The starting design is a 124-residue nanobody set against an Activator of Hsp90 ATPase homologue 1/2-like C-terminal domain-containing protein. Its effects on binding are judged by computer, and every structure and outcome here is modelled rather than measured.

Target sequence: MTFDPTGSESQITLTRTIAAPVEDVFAAWTDPALLEQWQADEVETEPFEGGEYRYFMAGDAEDPTDLVVTGRYIEFVENERLVMSWVASVVGDDDGNAEDGEGQIFVLEIDFREVAGGGTSITIVERGLAHADAESRIFSIEAWSQAIEHLAELME

Starting nanobody: QVQLVESGGGLVQAGGSLRLSCAASGRTSINTVEGWFRQAPGKEREFVAAILYYIGPPYYADSVKGRFTISRDNAKNTVYLQMNSLKPEDTAVYYCAAKVPTKYYQQFFPKGYWGQGTQVTVSS

Backbone model:
Amino acid sequence: MTFDPTGSESQITLTRTIAAPVEDVFAAWTDPALLEQWQADEVETEPFEGGEYRYFMAGDAEDPTDLVVTGRYIEFVENERLVMSWVASVVGDDDGNAEDGEGQIFVLEIDFREVAGGGTSITIVERGLAHADAESRIFSIEAWSQAIEHLAELME
Amino acid sequence: QVQLVESGGGLVQAGGSLRLSCAASGRTSINTVEGWFRQAPGKEREFVAAILYYIGPPYYADSVKGRFTISRDNAKNTVYLQMNSLKPEDTAVYYCAAKVPTKYYQQFFPKGYWGQGTQVTVSS
Repeated sequence: MTFDPTGSESQITLTRTIAAPVEDVFAAWTDPALLEQWQADEVETEPFEGGEYRYFMAGDAEDPTDLVVTGRYIEFVENERLVMSWVASVVGDDDGNAEDGEGQIFVLEIDFREVAGGGTSITIVERGLAHADAESRIFSIEAWSQAIEHLAELME
Repeated sequence: QVQLVESGGGLVQAGGSLRLSCAASGRTSINTVEGWFRQAPGKEREFVAAILYYIGPPYYADSVKGRFTISRDNAKNTVYLQMNSLKPEDTAVYYCAAKVPTKYYQQFFPKGYWGQGTQVTVSS
């Protein structure tokens, strides 16, 4: 697993090879049943360009905060590329106001490429103003790295 | 809840060394990032060093590479910052921090925990 330290400001980049066919890896980003195994408790998607998606993540005893992620597929090229916008909010925020530290908009770009041996290389670029801050970038890279390891475990 | 307590700060002459400690108590998870930040008077808080679990060896700010070393003692649940070849520019309040991503690996609202800080003063 690698990240690109030469990425432009306001973005992070990760690359990971997963030992699974490209169709399966791509579906894990768009199929609600698969997403519910590694991304959220409840997922709704309209898996096509211009479609919307929604993730719900319930809190627990250690952190009782419920979170909702909403977004849109900006580009959708089956088995090749996704571009997704997303914004997160705490459940109960009824005006979309970002004063609680949520509501920042991110754009996620994912490229999928078949590699020798039947695996898939994914390259993830996440853009957002929070990534101008080095500590936020490092934390985002670490958390996405953990998520991608979990995805690889599910697929392989 | 995670609680973080720093220790080991103080006054030292330029060229000297200090070792900061950050003792953690409470829940931690495998996706918790632990690190050090510092804030000099009149300046914004800046990143110093972090222990990373998934993306490789510890990560350091350019201003401290080769002089500072971050490490972890899992038996004591404690993170250390060894600071060598100290310079007056290293004078700051040093904070230990831990950030926990959401339980589903989303980066939207990582919960962050901070210690109270420990003063490091490097005299010329």

Numbering runs sequentially along each chain, with no antibody scheme. The nanobody's CDR2 lies along a target helix around E142, while CDR3 reaches over to the target's W86 and neighboring strands. Salt bridges join binder R45 to target E135, and binder K111 to target D63. Each candidate mutates the parent, the best design so far, so mutated positions always belong to the binder.

## Candidate 1

Q: What do Y104M and Y105L do in CDR3?

A: Computed binding goes down sharply. In the parent, Y104 rests against target Q39, A40, D41 and M57, while Y105 only grazes A143. The model cannot place the candidate reliably. Flexible methionine may replace a flat ring poorly, though either mutation could be responsible.

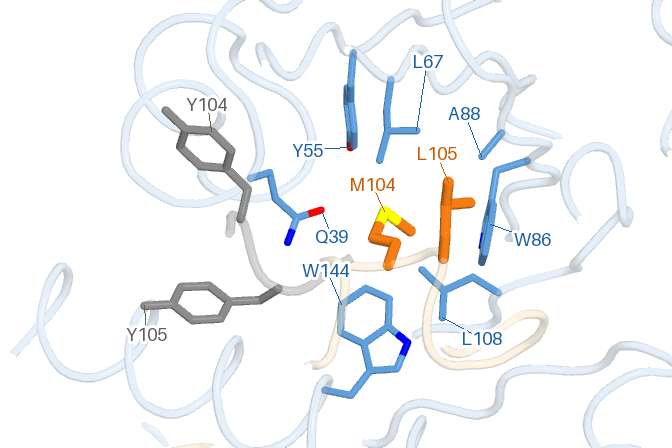
Y104M and Y105L overlaid on the parent's pose near target Q39, W86 and W144, with old side chains gray, new ones orange and target residues blue. The close-ups each come from a single predicted structure, whose polar contacts are dashed; the discussion ignores those that don't recur across predictions.

## Candidate 2

Q: How do Y53F and Y54L fare in CDR2?

A: The pair is predicted to be neutral, and the parent stays. F53 loses a backbone hydrogen bond to target E142. L54 also loses its E142 contacts but still covers target S145, Q146 and E149. Neither tyrosine hydroxyl seems essential.

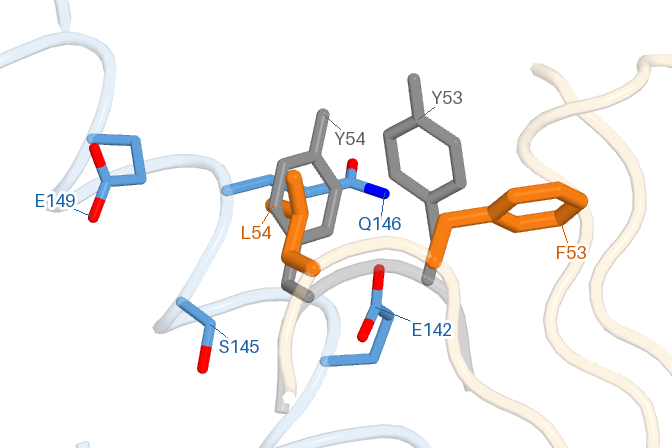
Y53F and Y54L beside target E142, S145, Q146 and E149.

## Candidate 3

Q: What happens with I55L in CDR2 and P110F in CDR3?

A: Predicted affinity is much higher, and this becomes the parent. L55 keeps target I141, leaves F3, and gains a backbone hydrogen bond to E142. Where P110 had no stable partner, F110 meets target F139 and A143, plausibly covering exposed nonpolar surface. The nanobody also shifts, trading R45's salt bridge for one between K99 and target D100. Neither mutation can take sole credit.

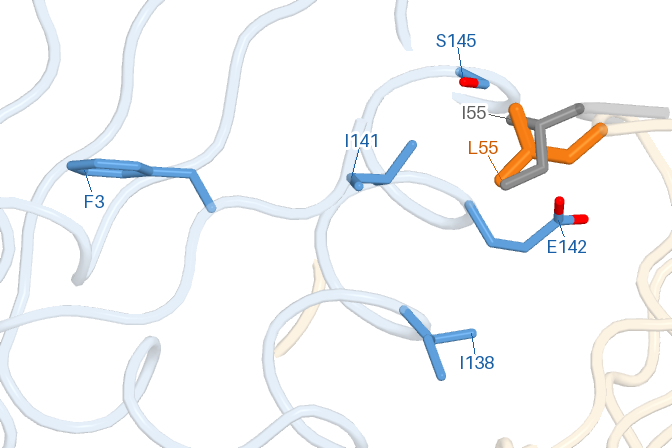
I55L among target F3, I138, I141 and E142.

## Candidate 4

Q: What about Q107A with F108P, both in CDR3?

A: The model finds this candidate far less likely to bind. The parent's Q107 hydrogen-bonds to target E126 and S140, and F108 nestles against target W86, A88, G101 and F106. No dependable pose emerges, perhaps because both side chains shrink and proline constrains the loop.

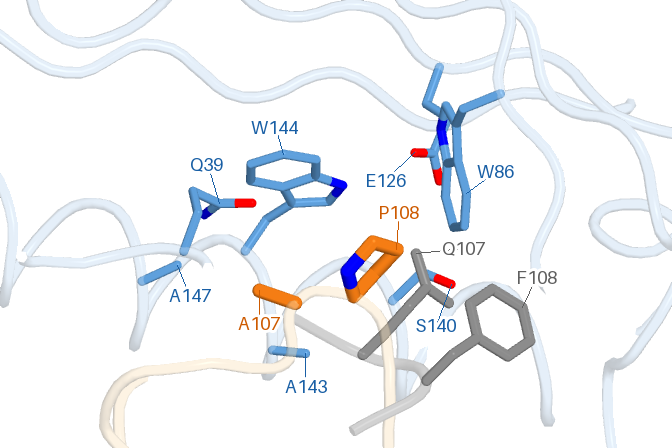
Q107A and F108P overlaid on the parent's pose near target W86, E126 and S140.

## Candidate 5

Q: And if Q107A is paired with Q106T?

A: Computed binding drops steeply. Residue 106 leaves target W86 to hydrogen-bond with Q39. A107 gives up target W86, F139, S140 and E126 for A143 and W144. Neighboring Y104 and Y105 change partners too, suggesting a loop rearrangement that the new hydrogen bonds do not pay for.

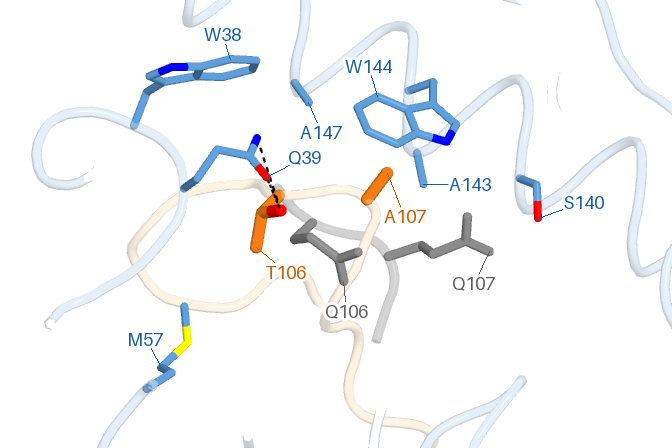
Q106T and Q107A near target Q39, S140, A143 and W144.

## Candidate 6

Q: How does CDR3 respond to K99I and F108P?

A: These mutations are predicted to be strongly deleterious. K99 had a salt bridge to target D100 and touched F139, while uncharged I99 holds neither. P108 reaches only target F139, abandoning the patch around W86, and the nanobody shifts. Either loss could matter.

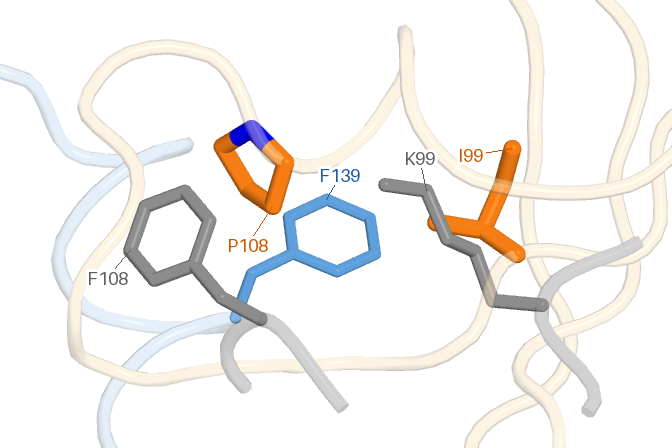
K99I and F108P near target F139, with the parent laid onto the new pose.

## Candidate 7

Q: What comes of Y54F in CDR2 alongside K99I?

A: Predicted affinity is much lower. F54 keeps the tyrosine's contacts and adds target Q146, whereas I99 touches target F139 but cannot pair with D100. The pose moves, and L55 loses its hydrogen bond to target E142. K99I, shared with the previous candidate, is the likelier cause.

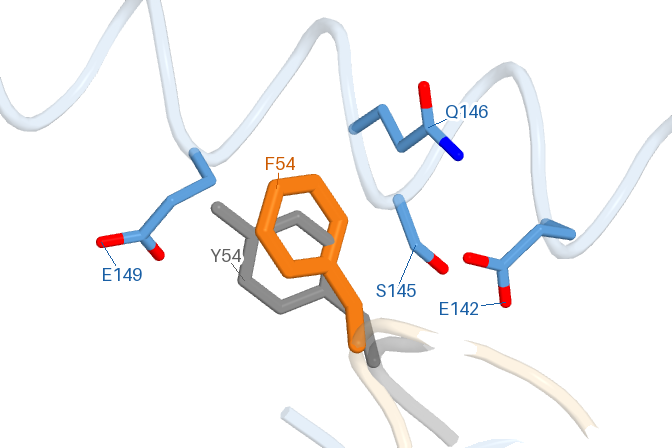
Y54F beside target E142, S145, Q146 and E149.

## Candidate 8

Q: What is the effect of L52K in CDR2 and F110Y in CDR3?

A: They are predicted to diminish binding greatly. In the parent, L52 lies against target I138 and E142, and F110 against F139 and A143. The candidate has no trustworthy placement. Both mutations bring polar groups to largely nonpolar contacts, where shedding water may be costly.

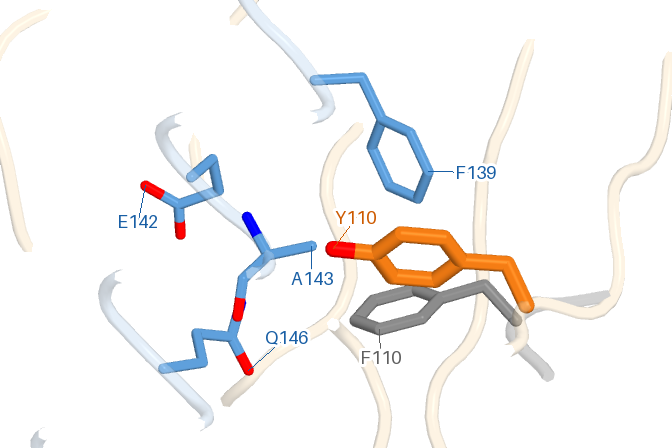
F110Y overlaid on the parent's pose near target F139 and A143.

## Candidate 9

Q: Where do Y104L and Q107T take CDR3?

A: Computed binding falls a long way. The parent's Y104 spans target W38 through D41, hydrogen-bonding to D41 and the A40 backbone, while Q107 reaches target E126 and S140. The model settles on no clear arrangement. Leucine lacks the ring's broad face and threonine lacks glutamine's reach, either of which might contribute.

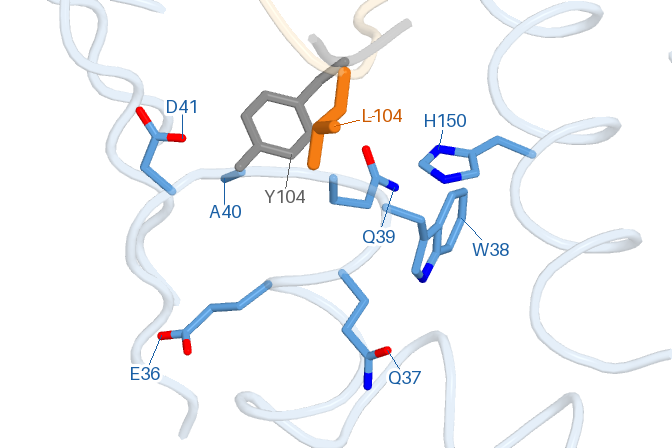
Y104L near target W38, Q39, A40 and D41.

## Candidate 10

Q: What do L55K and Y59T do in CDR2?

A: By the model, binding becomes much less likely. The parent's L55 sits against target I141 and E142, and Y59 against I138. The candidate's pose is uncertain. Adding a charge and shortening a side chain probably leaves these isoleucines poorly covered, even with acidic E142 nearby.

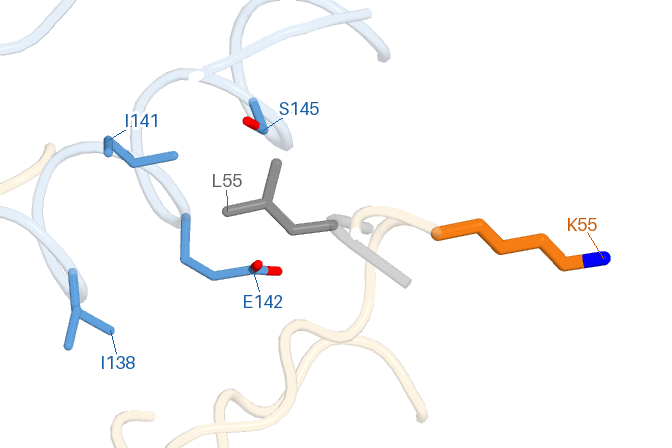
L55K near target I138, I141 and E142.

## Candidate 11

Q: How about Y54L in CDR2 with Y104F in CDR3?

A: Computed binding goes up, and both mutations join the parent. L54 keeps the backbone hydrogen bond to target E142 and adds Q146. F104 forfeits the tyrosine's hydrogen bonds but still spans target W38 through D41 and gains M57, so the ring appears to matter more than the hydroxyl. Nearby, F108 trades target W86 and F106 for L67 and S89. The gain belongs to the pair.

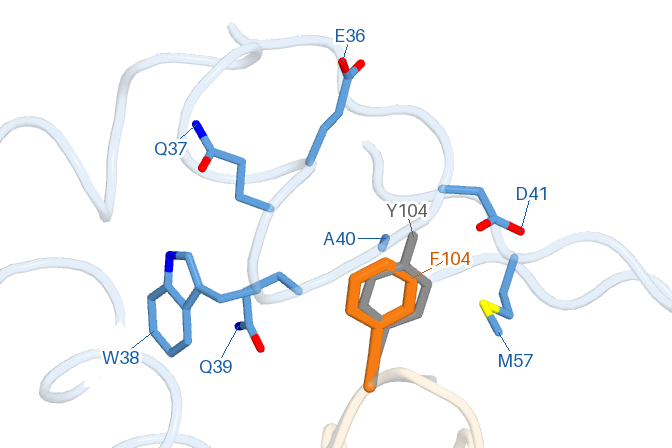
Y104F beside target W38, Q39, A40, D41 and M57.

## Candidate 12

Q: What follows from R27K in CDR1 and Y53D in CDR2?

A: The predicted effect is severely deleterious. K27 keeps the positive charge but loses arginine's salt bridge to target E62. D53 retains the backbone hydrogen bond to target E142, yet drops Q146 and puts a negative charge beside that glutamate, which probably repels it. K111's salt bridge to target D63 also disappears.

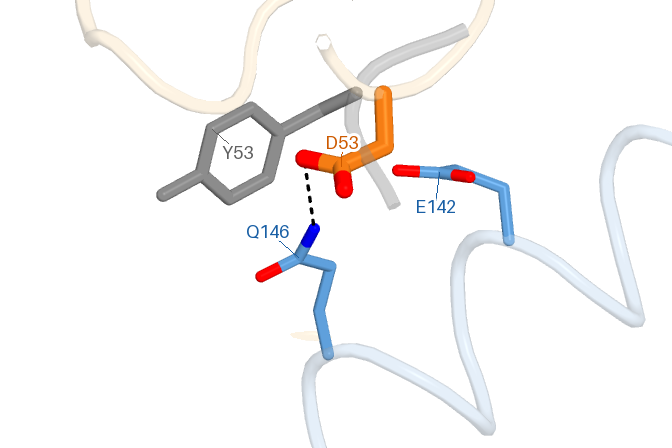
Y53D beside target E142 and Q146.

## Candidate 13

Q: How do L55N in CDR2 and Y105Q in CDR3 perform?

A: Predicted affinity ends up far lower. The parent's L55 contacts target F3, I141 and E142, and Y105 lies along target Q146, A147 and H150. No convincing pose is found, possibly because polar amides replace the nonpolar surface of both side chains poorly.

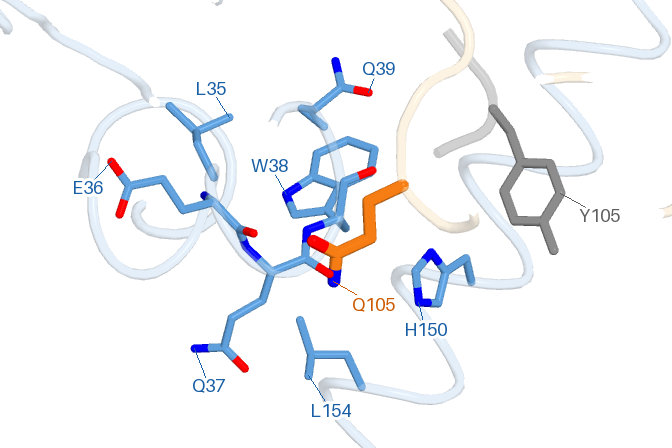
Y105Q overlaid on the parent's pose near target W38, Q39 and H150.

## Candidate 14

Q: What happens with L54Y in CDR2 and F104I in CDR3?

A: Computed binding plunges. The parent's L54 covers target S145, Q146 and E149, and F104 covers W38 through D41 plus M57. The model cannot seat this candidate with confidence. Earlier parents carried Y54, so suspicion falls on losing the ring at 104.

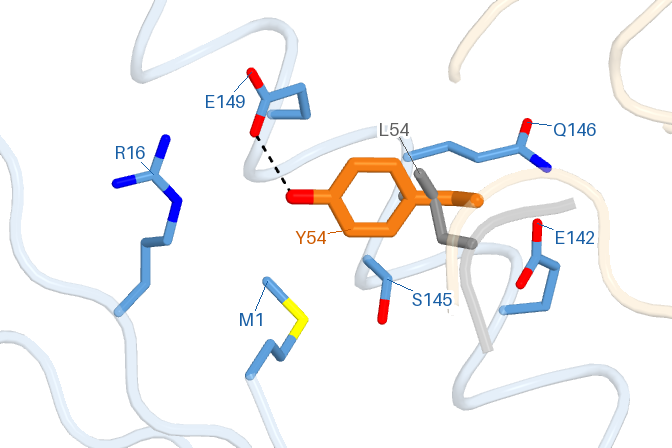
L54Y near target E142, S145, Q146 and E149.

## Candidate 15

Q: What about L55D in CDR2 and K111W in CDR3?

A: The model rates binding far less likely, and offers no reliable pose. Aspartate would bring a negative charge to leucine's spot beside target F3, I141 and acidic E142. Tryptophan cannot reproduce K111's salt bridge to target D63. Both are plausible causes.

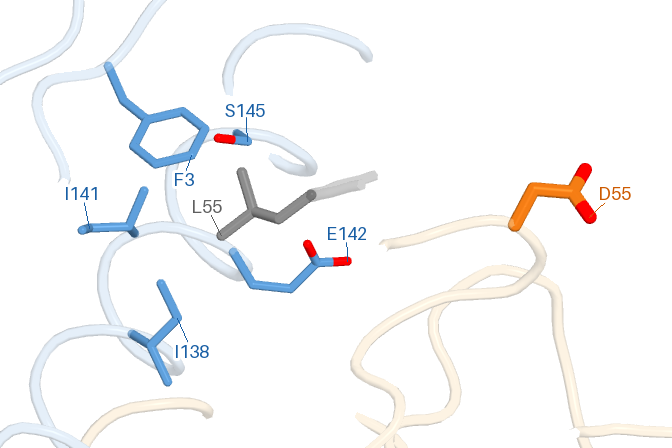
L55D overlaid on the parent's pose near target F3, I141 and E142.

## Candidate 16

Q: What do L54F in CDR2 and Q107P in CDR3 bring?

A: Predicted affinity is about the same, so the parent is kept. F54 preserves leucine's contacts and adds target M1. P107 exchanges target W86, F139 and the S140 hydrogen bond for A143 and W144, so that bond appears dispensable. A107 made the same new contacts in a much poorer candidate, and these contacts alone do not explain the difference.

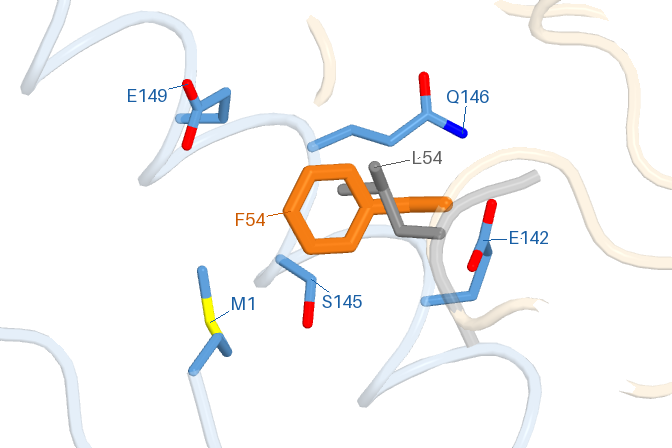
L54F beside target M1, S145, Q146 and E149.

## Candidate 17

Q: How do N31Q in CDR1 and Y53A in CDR2 fare?

A: Together they are predicted to diminish binding substantially. The longer Q31 keeps its backbone hydrogen bond to target Q146 but loses asparagine's additional one. A53 still bonds to target E142 but no longer reaches Q146. Both mutations loosen the hold on that glutamine, which may explain the decline.

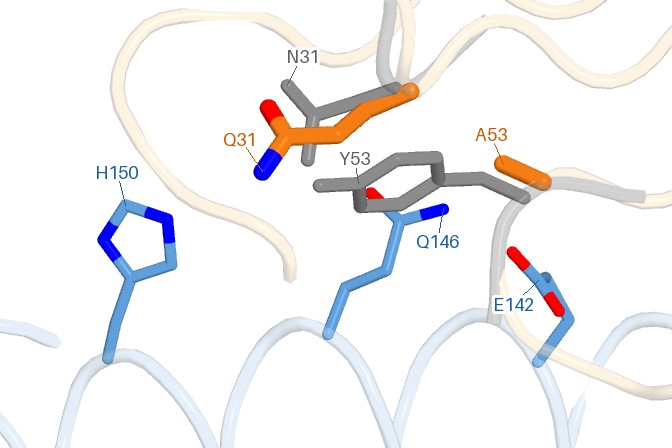
N31Q and Y53A near target E142, Q146 and H150.

## Candidate 18

Q: What is the result of L54P in CDR2 and Q106M in CDR3?

A: Computed binding goes down heavily. The parent's L54 makes a backbone hydrogen bond to target E142, and Q106 touches target W86. The candidate's placement is unresolved. Proline has no backbone NH to donate and may distort CDR2, although a cost from methionine cannot be excluded.

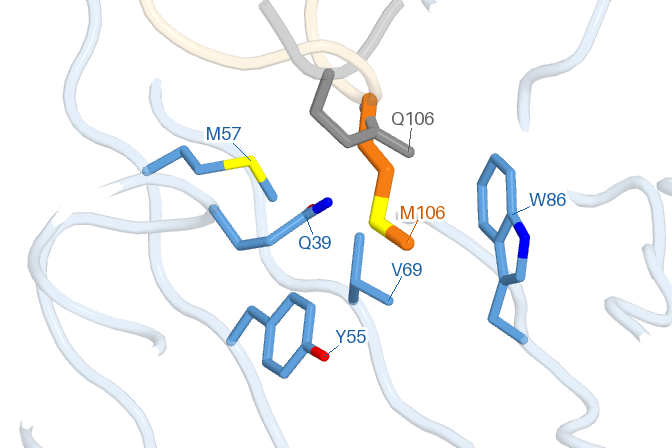
Q106M near target Q39, M57, V69 and W86.

## The resulting design

The best design is candidate 11, carrying Y54L, I55L, Y104F and P110F. Its predicted affinity is much higher than the starting design's, and the model is confident in its interface.

Final nanobody: QVQLVESGGGLVQAGGSLRLSCAASGRTSINTVEGWFRQAPGKEREFVAAILYLLGPPYYADSVKGRFTISRDNAKNTVYLQMNSLKPEDTAVYYCAAKVPTKFYQQFFFKGYWGQGTQVTVSS

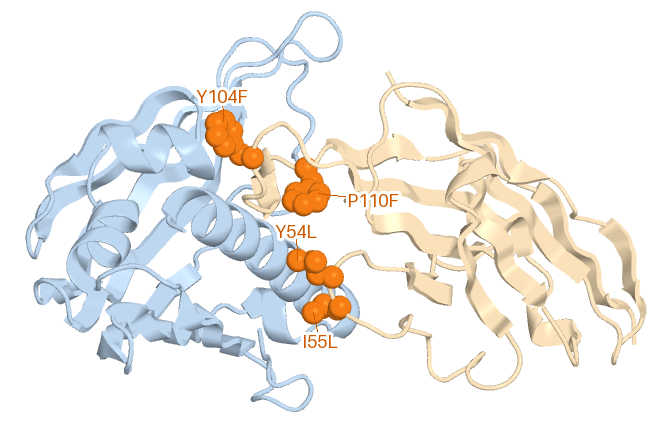
The final complex, with the target pale blue, the binder pale orange and side chains that differ from the start shown as orange spheres.

## What this target wants

The predictions favor nonpolar coverage of the target helix around E142: binder L52 against I138, L55 against F3 and I141, and F110 against F139 and A143. Backbone hydrogen bonds from binder positions 53 through 55 anchor E142. Position 53 appears to prefer a ring, while 54 accepts leucine, phenylalanine or tyrosine.

In CDR3, they favor an aromatic residue at 104 against target W38 through D41, with Y105 and F108 retained. Position 107 works as glutamine and, in one pairing, as proline. They also favor keeping binder N31 on target Q146, K99 in place, and R27 and K111 opposite target E62 and D63.

The changes to avoid, by these predictions, are polar or charged residues at 55, an acid beside target E142, aliphatic residues at 104, and proline at 54 or 108. Because mutations came in pairs, each single-position preference remains an inference.